# Tuning an antibody against a DUF1805 protein

The target is a DUF1805 domain-containing protein from Massilicoli timonensis.

Target sequence: MKTMQLHGEYFIAVTIRLPHNEIRLITCTHGILCTAQFSVSFTQEHRSQCVMAIVEQGDSFEELLESQIISCTAAAAAKGITVGMSGEEALFGMFS

Starting antibody Fv, numbered sequentially along each chain: VH: QVQLVESGPGRVKPSQTLSLTCTVSGDSERKYYRARNWIRQPAGKELEWIGRINFRDRRHYNPSLKSRVTISVDRSKNEFSLTLNSVTAADTAVYFCGRPGYLPSLEYWGQGTLVTVSS VL: AIQMTQSPSTLSASVGDRVTITCRASQDIEIWLAWYQQKPGKAPKLLIYDFSKLQSGVPTRFSGSGSGTEFTLTISSLQPDDFASYYCQQHFDATTFGRGTKVEIK

Every structure and every effect on binding here is computed, not measured.

## Contacts at target M4 and E89

Heavy-chain L103 grazes target L6, H7 and L65, while light-chain W32 rests on target M4. What do heavy-chain L103M and light-chain W32F do to binding? They are predicted to impair it greatly, so the starting design remains the current lead. The methionine packs against target L6, but the phenylalanine finds no stable contact. Losing the hold on M4 may matter, though either mutation could be responsible.

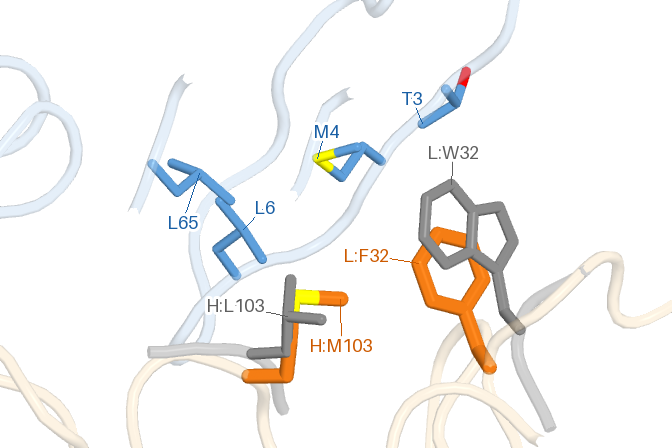
Heavy-chain L103M and light-chain W32F near target M4, L6 and L65, with old side chains gray, new ones orange and target residues blue. Dashes in these pictures mark polar contacts in a single prediction; the discussion ignores those that don't recur across predictions.

Heavy-chain E29 has no lasting target contact, whereas heavy-chain Y33 lies against target H7, E88, E89 and F92 and hydrogen-bonds to E88. Might a candidate with E29P and Y33V bind more poorly? Yes, much poorer binding is expected, and no reliable complex emerges. Valine probably cannot cover the tyrosine's broad patch, and proline may also distort the loop.

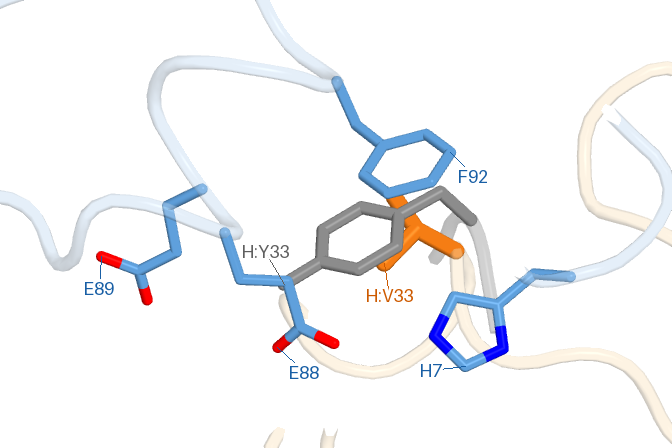
Heavy-chain Y33V beside target H7, E88, E89 and F92.

Heavy-chain R30 leans on target M85 and forms a salt bridge with E89, while heavy-chain S105 makes no consistent contact. Would R30H with S105G mature affinity? No, predicted affinity erodes sharply, and the antibody's placement becomes uncertain. Histidine is shorter than arginine and mostly neutral, and glycine can loosen a loop, but their effects cannot be separated here.

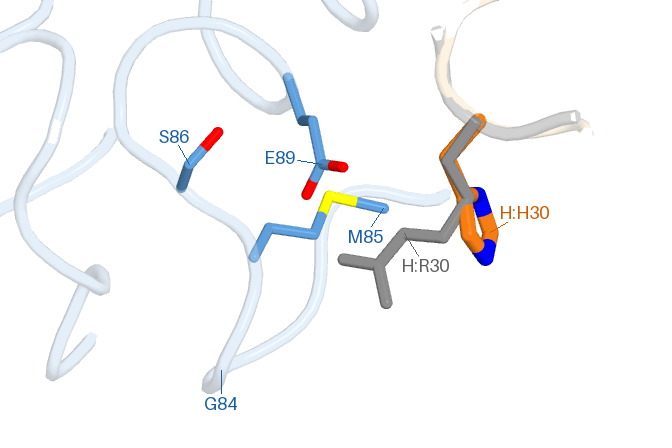
Heavy-chain R30H beside target M85, S86 and E89.

Heavy-chain Y33 spans the patch around target F92, and light-chain W32 covers target M4. With heavy-chain Y33V and light-chain W32F together, does the antibody hold on as well as before? No, it is predicted to hold far less well, with no dependable binding mode. This second setback involving Y33V casts suspicion on the valine, without isolating it.

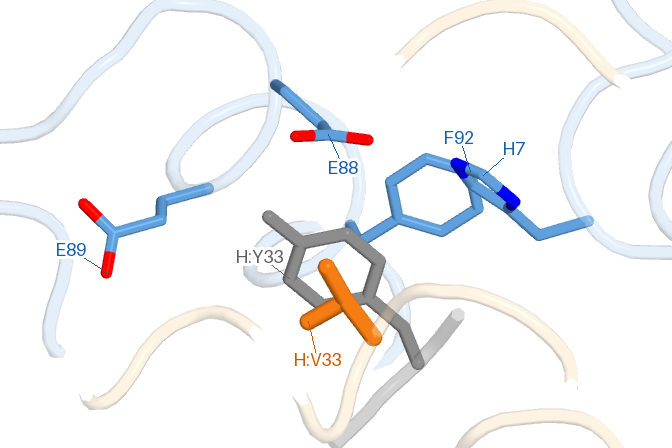
Heavy-chain Y33V with target H7, E88, E89 and F92.

## Around target H7, E9 and E62

Heavy-chain R34 touches target H7 and pairs with E88, and the backbone of heavy-chain Y102 hydrogen-bonds to H7. True or false: R34E with Y102H strengthens binding? False; predicted binding is far weaker, and the model cannot settle on a complex. A backbone bond can in principle survive a side-chain swap, so the likelier trouble is the new glutamate facing negatively charged target E88.

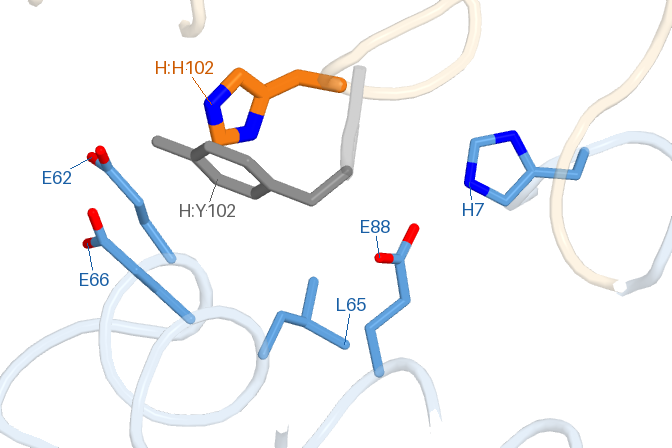
Heavy-chain Y102H, laid onto the earlier design's pose, near target H7, E66 and E88.

Heavy-chain F55 nestles against target E9, F92 and F95, while light-chain A94 only brushes target Q5. Do heavy-chain F55Y and light-chain A94V weaken the interaction? Yes, the prediction is much weaker, with no trustworthy arrangement of the partners. The added hydroxyl may suit this largely greasy patch poorly, or the valine may crowd its surroundings.

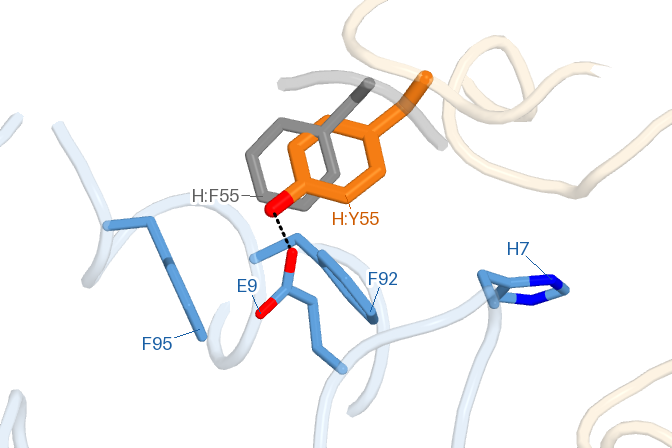
Heavy-chain F55Y beside target E9, F92 and F95.

Heavy-chain R56 forms a salt bridge with target E9 and rests on F95. Light-chain Y49, a framework residue, packs against target E62 and hydrogen-bonds to it. What happens with heavy-chain R56P and light-chain Y49L? Predicted binding drops steeply, and the docking is unresolved. Neither new side chain can make a polar bond to a glutamate, which plausibly costs both attachments.

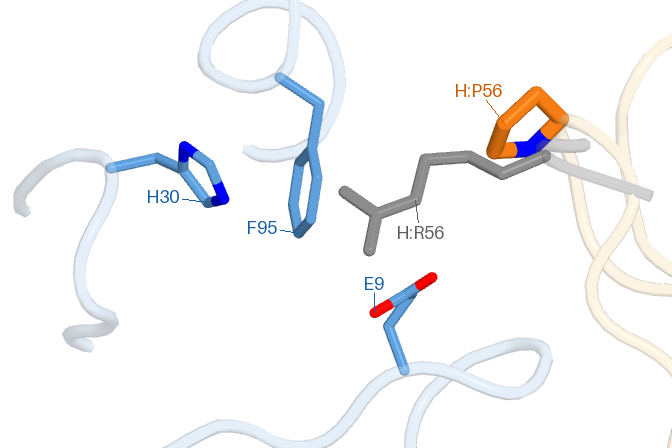
Heavy-chain R56P, laid onto the earlier design's pose, near target E9, H30 and F95.

Heavy-chain R34 reaches target H7 and E88, and light-chain Y49 holds target E62. Should we expect poorer binding from heavy-chain R34H with light-chain Y49K? Yes, it should be poorer, though the predicted loss is less severe than the earlier ones. The histidine keeps the packing on target H7 but not the E88 salt bridge. The lysine fails to engage E62 despite its opposite charge, and heavy-chain R52 loses its hydrogen bond to target Q5. A suitable charge seems to need suitable geometry too.

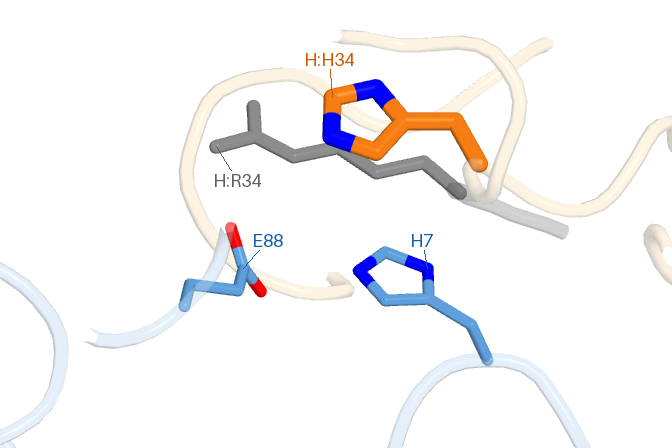
Heavy-chain R34H beside target H7 and E88.

Heavy-chain F55 sits against target E9, F92 and F95, and heavy-chain G101 skims target H7 and E88. Would F55T with G101E count as affinity maturation? No, computed affinity falls a long way, and no convincing complex forms. Threonine may match the aromatic patch less well than phenylalanine, while the glutamate brings bulk and negative charge near target E88.

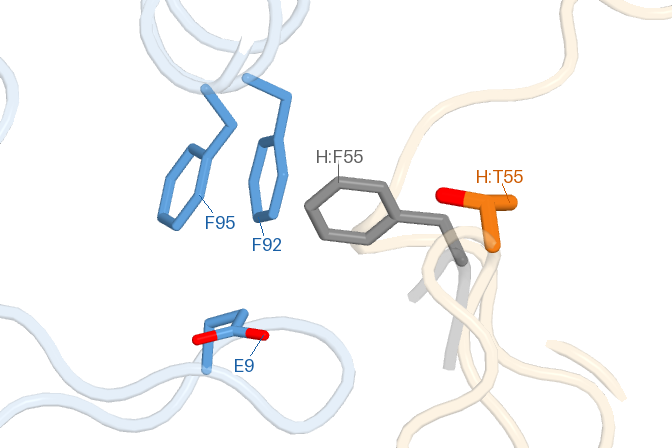
Heavy-chain F55T, laid onto the earlier design's pose, near target E9, F92 and F95.

## The target's opening strands and their neighbors

Light-chain W32 packs against target M4, and light-chain D93 hydrogen-bonds to target Y10. Does a candidate with W32M and D93L keep its grip? No, its predicted grip is far weaker, and its position is in doubt. Leucine cannot accept the hydrogen bond, and flexible methionine may be a poor substitute for a flat ring.

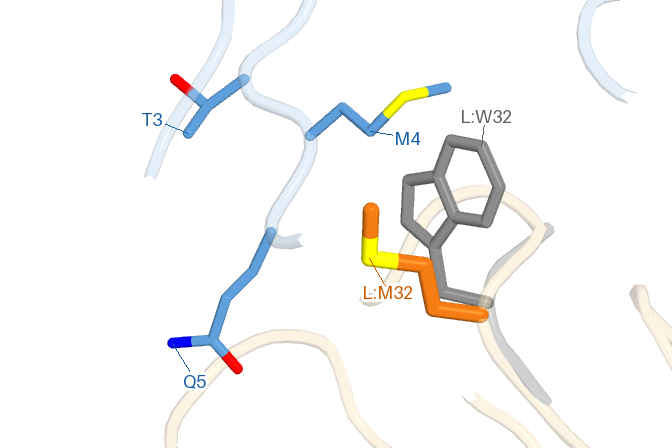
Light-chain W32M, laid onto the earlier design's pose, near target T3, M4 and Q5.

Heavy-chain R30 and Y33 both touch target E89, with the tyrosine also reaching H7, E88 and F92. True or false: R30G with Y33I improves binding? False; binding is predicted to be much weaker, without a credible bound structure. Glycine removes the arginine's side chain altogether, and isoleucine, like valine, probably cannot replace the aromatic ring.

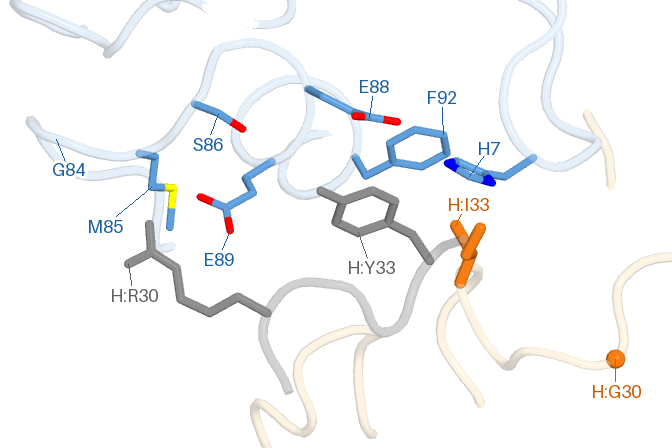
Heavy-chain Y33I and R30G near target H7, M85, E88, E89 and F92.

Heavy-chain L103 lightly touches target L6, H7 and L65, and light-chain D93 bonds to target Y10. Do heavy-chain L103Y and light-chain D93A loosen the interaction? Yes, the modelled interaction weakens greatly, leaving the fit undetermined. As with D93L, the partner for target Y10 is gone, although the bulky tyrosine could also be responsible.

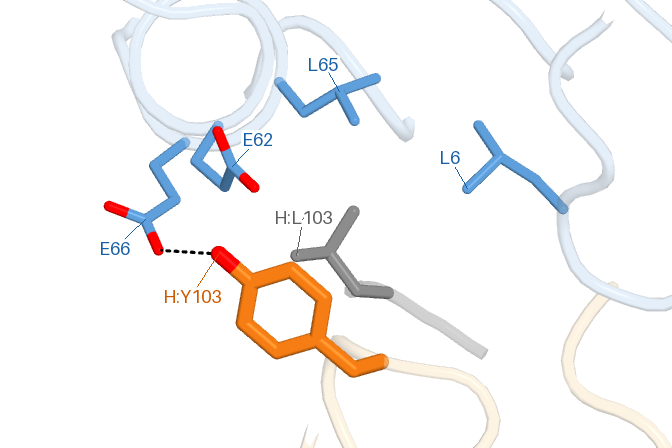
Heavy-chain L103Y near target L6, E62, L65 and E66.

Heavy-chain R30 contacts target M85 and E89, and heavy-chain P104 rests on target L6. How do R30H and P104H affect binding? They are expected to impair it severely. The histidine at 104 packs against target Q5, L6 and H7 and hydrogen-bonds to the G8 backbone. However, the one at 30 only grazes target E89, and heavy-chain Y33 loses its bond to E88. The contacts alone do not explain so large a drop; proline may be helping to shape the loop.

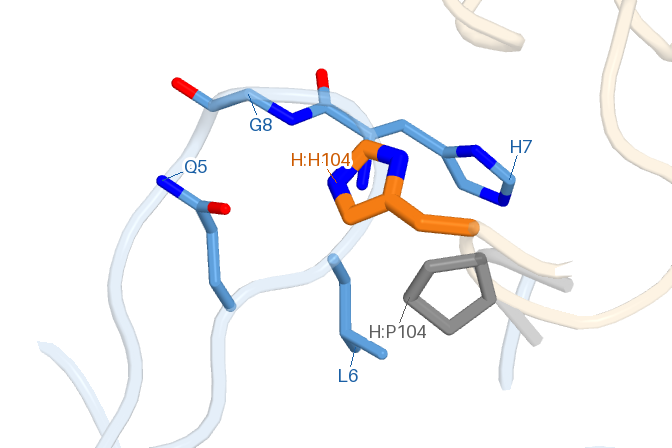
Heavy-chain P104H beside target Q5, L6, H7 and G8.

Heavy-chain A35 packs against target H7, while light-chain A94 just reaches target Q5. Might heavy-chain A35G with light-chain A94T bind more poorly? Yes, far poorer binding is expected, with no clear docking position. Glycine removes a methyl group next to target H7, and threonine, like the earlier valine, adds a branch at light-chain 94 that may not fit.

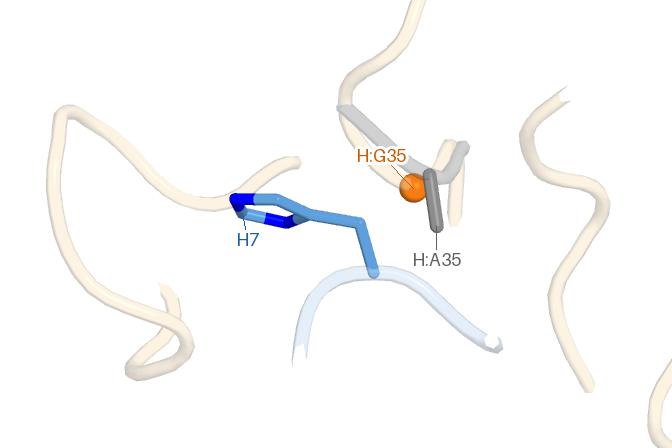
Heavy-chain A35G, laid onto the earlier design's pose, beside target H7.

## Target H7 and the nearby glutamates

Heavy-chain P100 lies against target H7, and heavy-chain Y102 hydrogen-bonds to the same residue through its backbone. Would P100D with Y102L be an affinity-maturing change? Yes, predicted affinity rises greatly, and this candidate becomes the current lead. The aspartate keeps the packing on target H7 and adds a hydrogen bond to it. The leucine preserves the backbone bond and packs against target E66 and E88, while heavy-chain R52 now rests on target G8. A polar partner for the histidine ring and a closer fit beside it may both contribute.

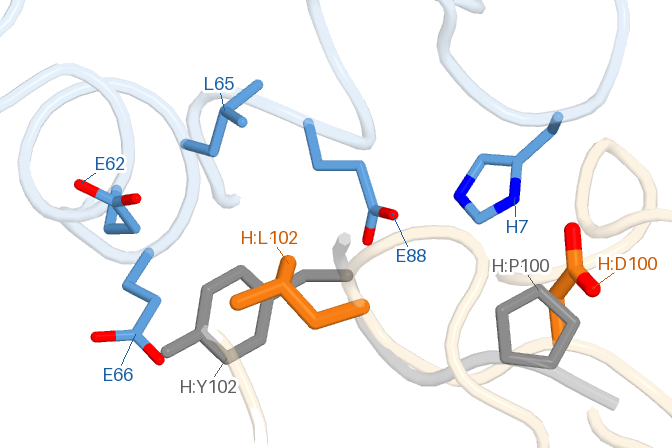
Heavy-chain Y102L and P100D near target H7, E66 and E88.

In the current lead, heavy-chain R30 pairs with target E89, and heavy-chain Y33 still covers target H7, E88, E89 and F92. Does the antibody hold on as well with R30E and Y33G added? No, its predicted hold is much weaker. The glutamate makes no lasting contact, and the glycine scarcely reaches target H7. Heavy-chain Y32 picks up packing on target E89, but heavy-chain N54 loses its bond to the G8 backbone. Removing the ring and reversing the charge are both plausible causes.

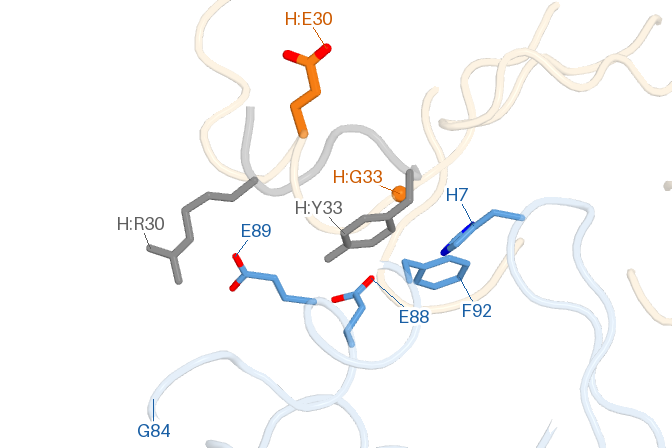
Heavy-chain Y33G and R30E near target H7, E88, E89 and F92.

Heavy-chain R30 has its salt bridge to target E89, and light-chain W32 sits on target M4. True or false: adding heavy-chain R30H and light-chain W32F strengthens binding? True, predicted binding improves, and this becomes the current lead, keeping heavy-chain P100D and Y102L. The phenylalanine stays on target M4, and light-chain K53 gains packing on target E62. Yet the histidine has no stable contact, heavy-chain K31 loses its E89 salt bridge, and heavy-chain Y33 loses its H7 packing and E88 hydrogen bond. These contacts do not readily explain the gain. Both mutations appeared in earlier setbacks, so their partners or the altered heavy-chain CDR3 loop probably matter.

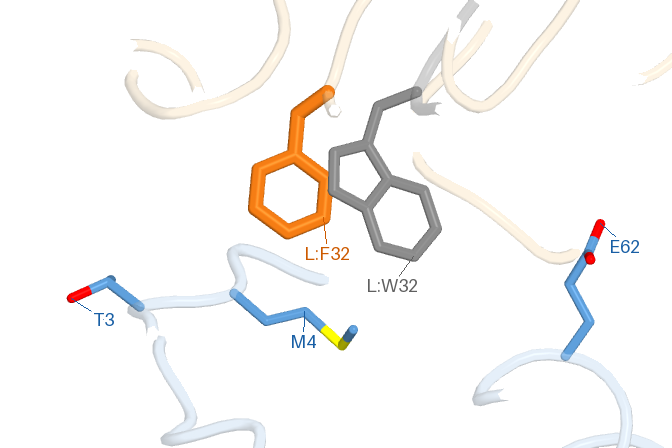
Light-chain W32F with target T3, M4 and E62.

Heavy-chain R52 rests on target G8, and heavy-chain D100 packs against target H7 and hydrogen-bonds to it. Do R52N and D100L weaken the interaction? Yes, it is predicted to weaken greatly, and the current lead stands. The asparagine makes no consistent contact, and the leucine touches target H7 without the hydrogen bond. Heavy-chain K31, Y33 and A35 gain polar contacts, but heavy-chain P104 and light-chain H91 both let go of target Q5. The result fits a preference for a polar partner at heavy-chain 100, though R52N may share the cost.

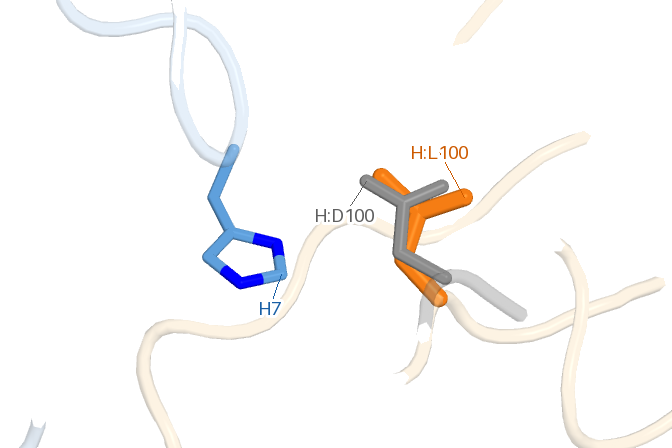
Heavy-chain D100L beside target H7.

## What this target wants

The best design carries heavy-chain R30H, P100D and Y102L with light-chain W32F. It has a confidently modelled interface and is predicted to bind far better than the start.

Final sequence: VH: QVQLVESGPGRVKPSQTLSLTCTVSGDSEHKYYRARNWIRQPAGKELEWIGRINFRDRRHYNPSLKSRVTISVDRSKNEFSLTLNSVTAADTAVYFCGRDGLLPSLEYWGQGTLVTVSS VL: AIQMTQSPSTLSASVGDRVTITCRASQDIEIFLAWYQQKPGKAPKLLIYDFSKLQSGVPTRFSGSGSGTEFTLTISSLQPDDFASYYCQQHFDATTFGRGTKVEIK

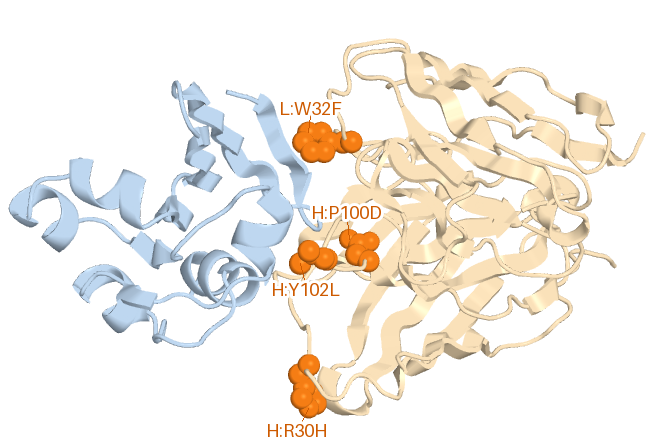
The final complex, with the target pale blue, the antibody pale orange and side chains that differ from the start as orange spheres.

Because the mutations come in pairs, preferences at single positions are inferences. The predictions favor surrounding target H7, with a hydrogen-bonding aspartate at heavy-chain 100, a small alanine at 35, and a leucine at 102 that bonds through its backbone and packs against nearby glutamates.

They also favor aromatic rings on the target's hydrophobic patches: heavy-chain Y33 on F92, heavy-chain F55 on F92 and F95, and light-chain F32 on M4. Target glutamates suit well-placed positive or polar partners: heavy-chain R34 for E88, heavy-chain N54 and R56 for E9, and light-chain Y49 and K53 for E62. Along the opening strands, the predictions support keeping heavy-chain P104 against Q5 and L6 and light-chain D93 bonded to Y10, with heavy-chain R52 on the intervening G8. Salt bridges to target E89 appear dispensable.

The predictions discourage shrinking heavy-chain Y33, replacing heavy-chain F55, adding glutamates near target E88 or E89, enlarging light-chain A94, and trading polar partners for purely hydrophobic side chains.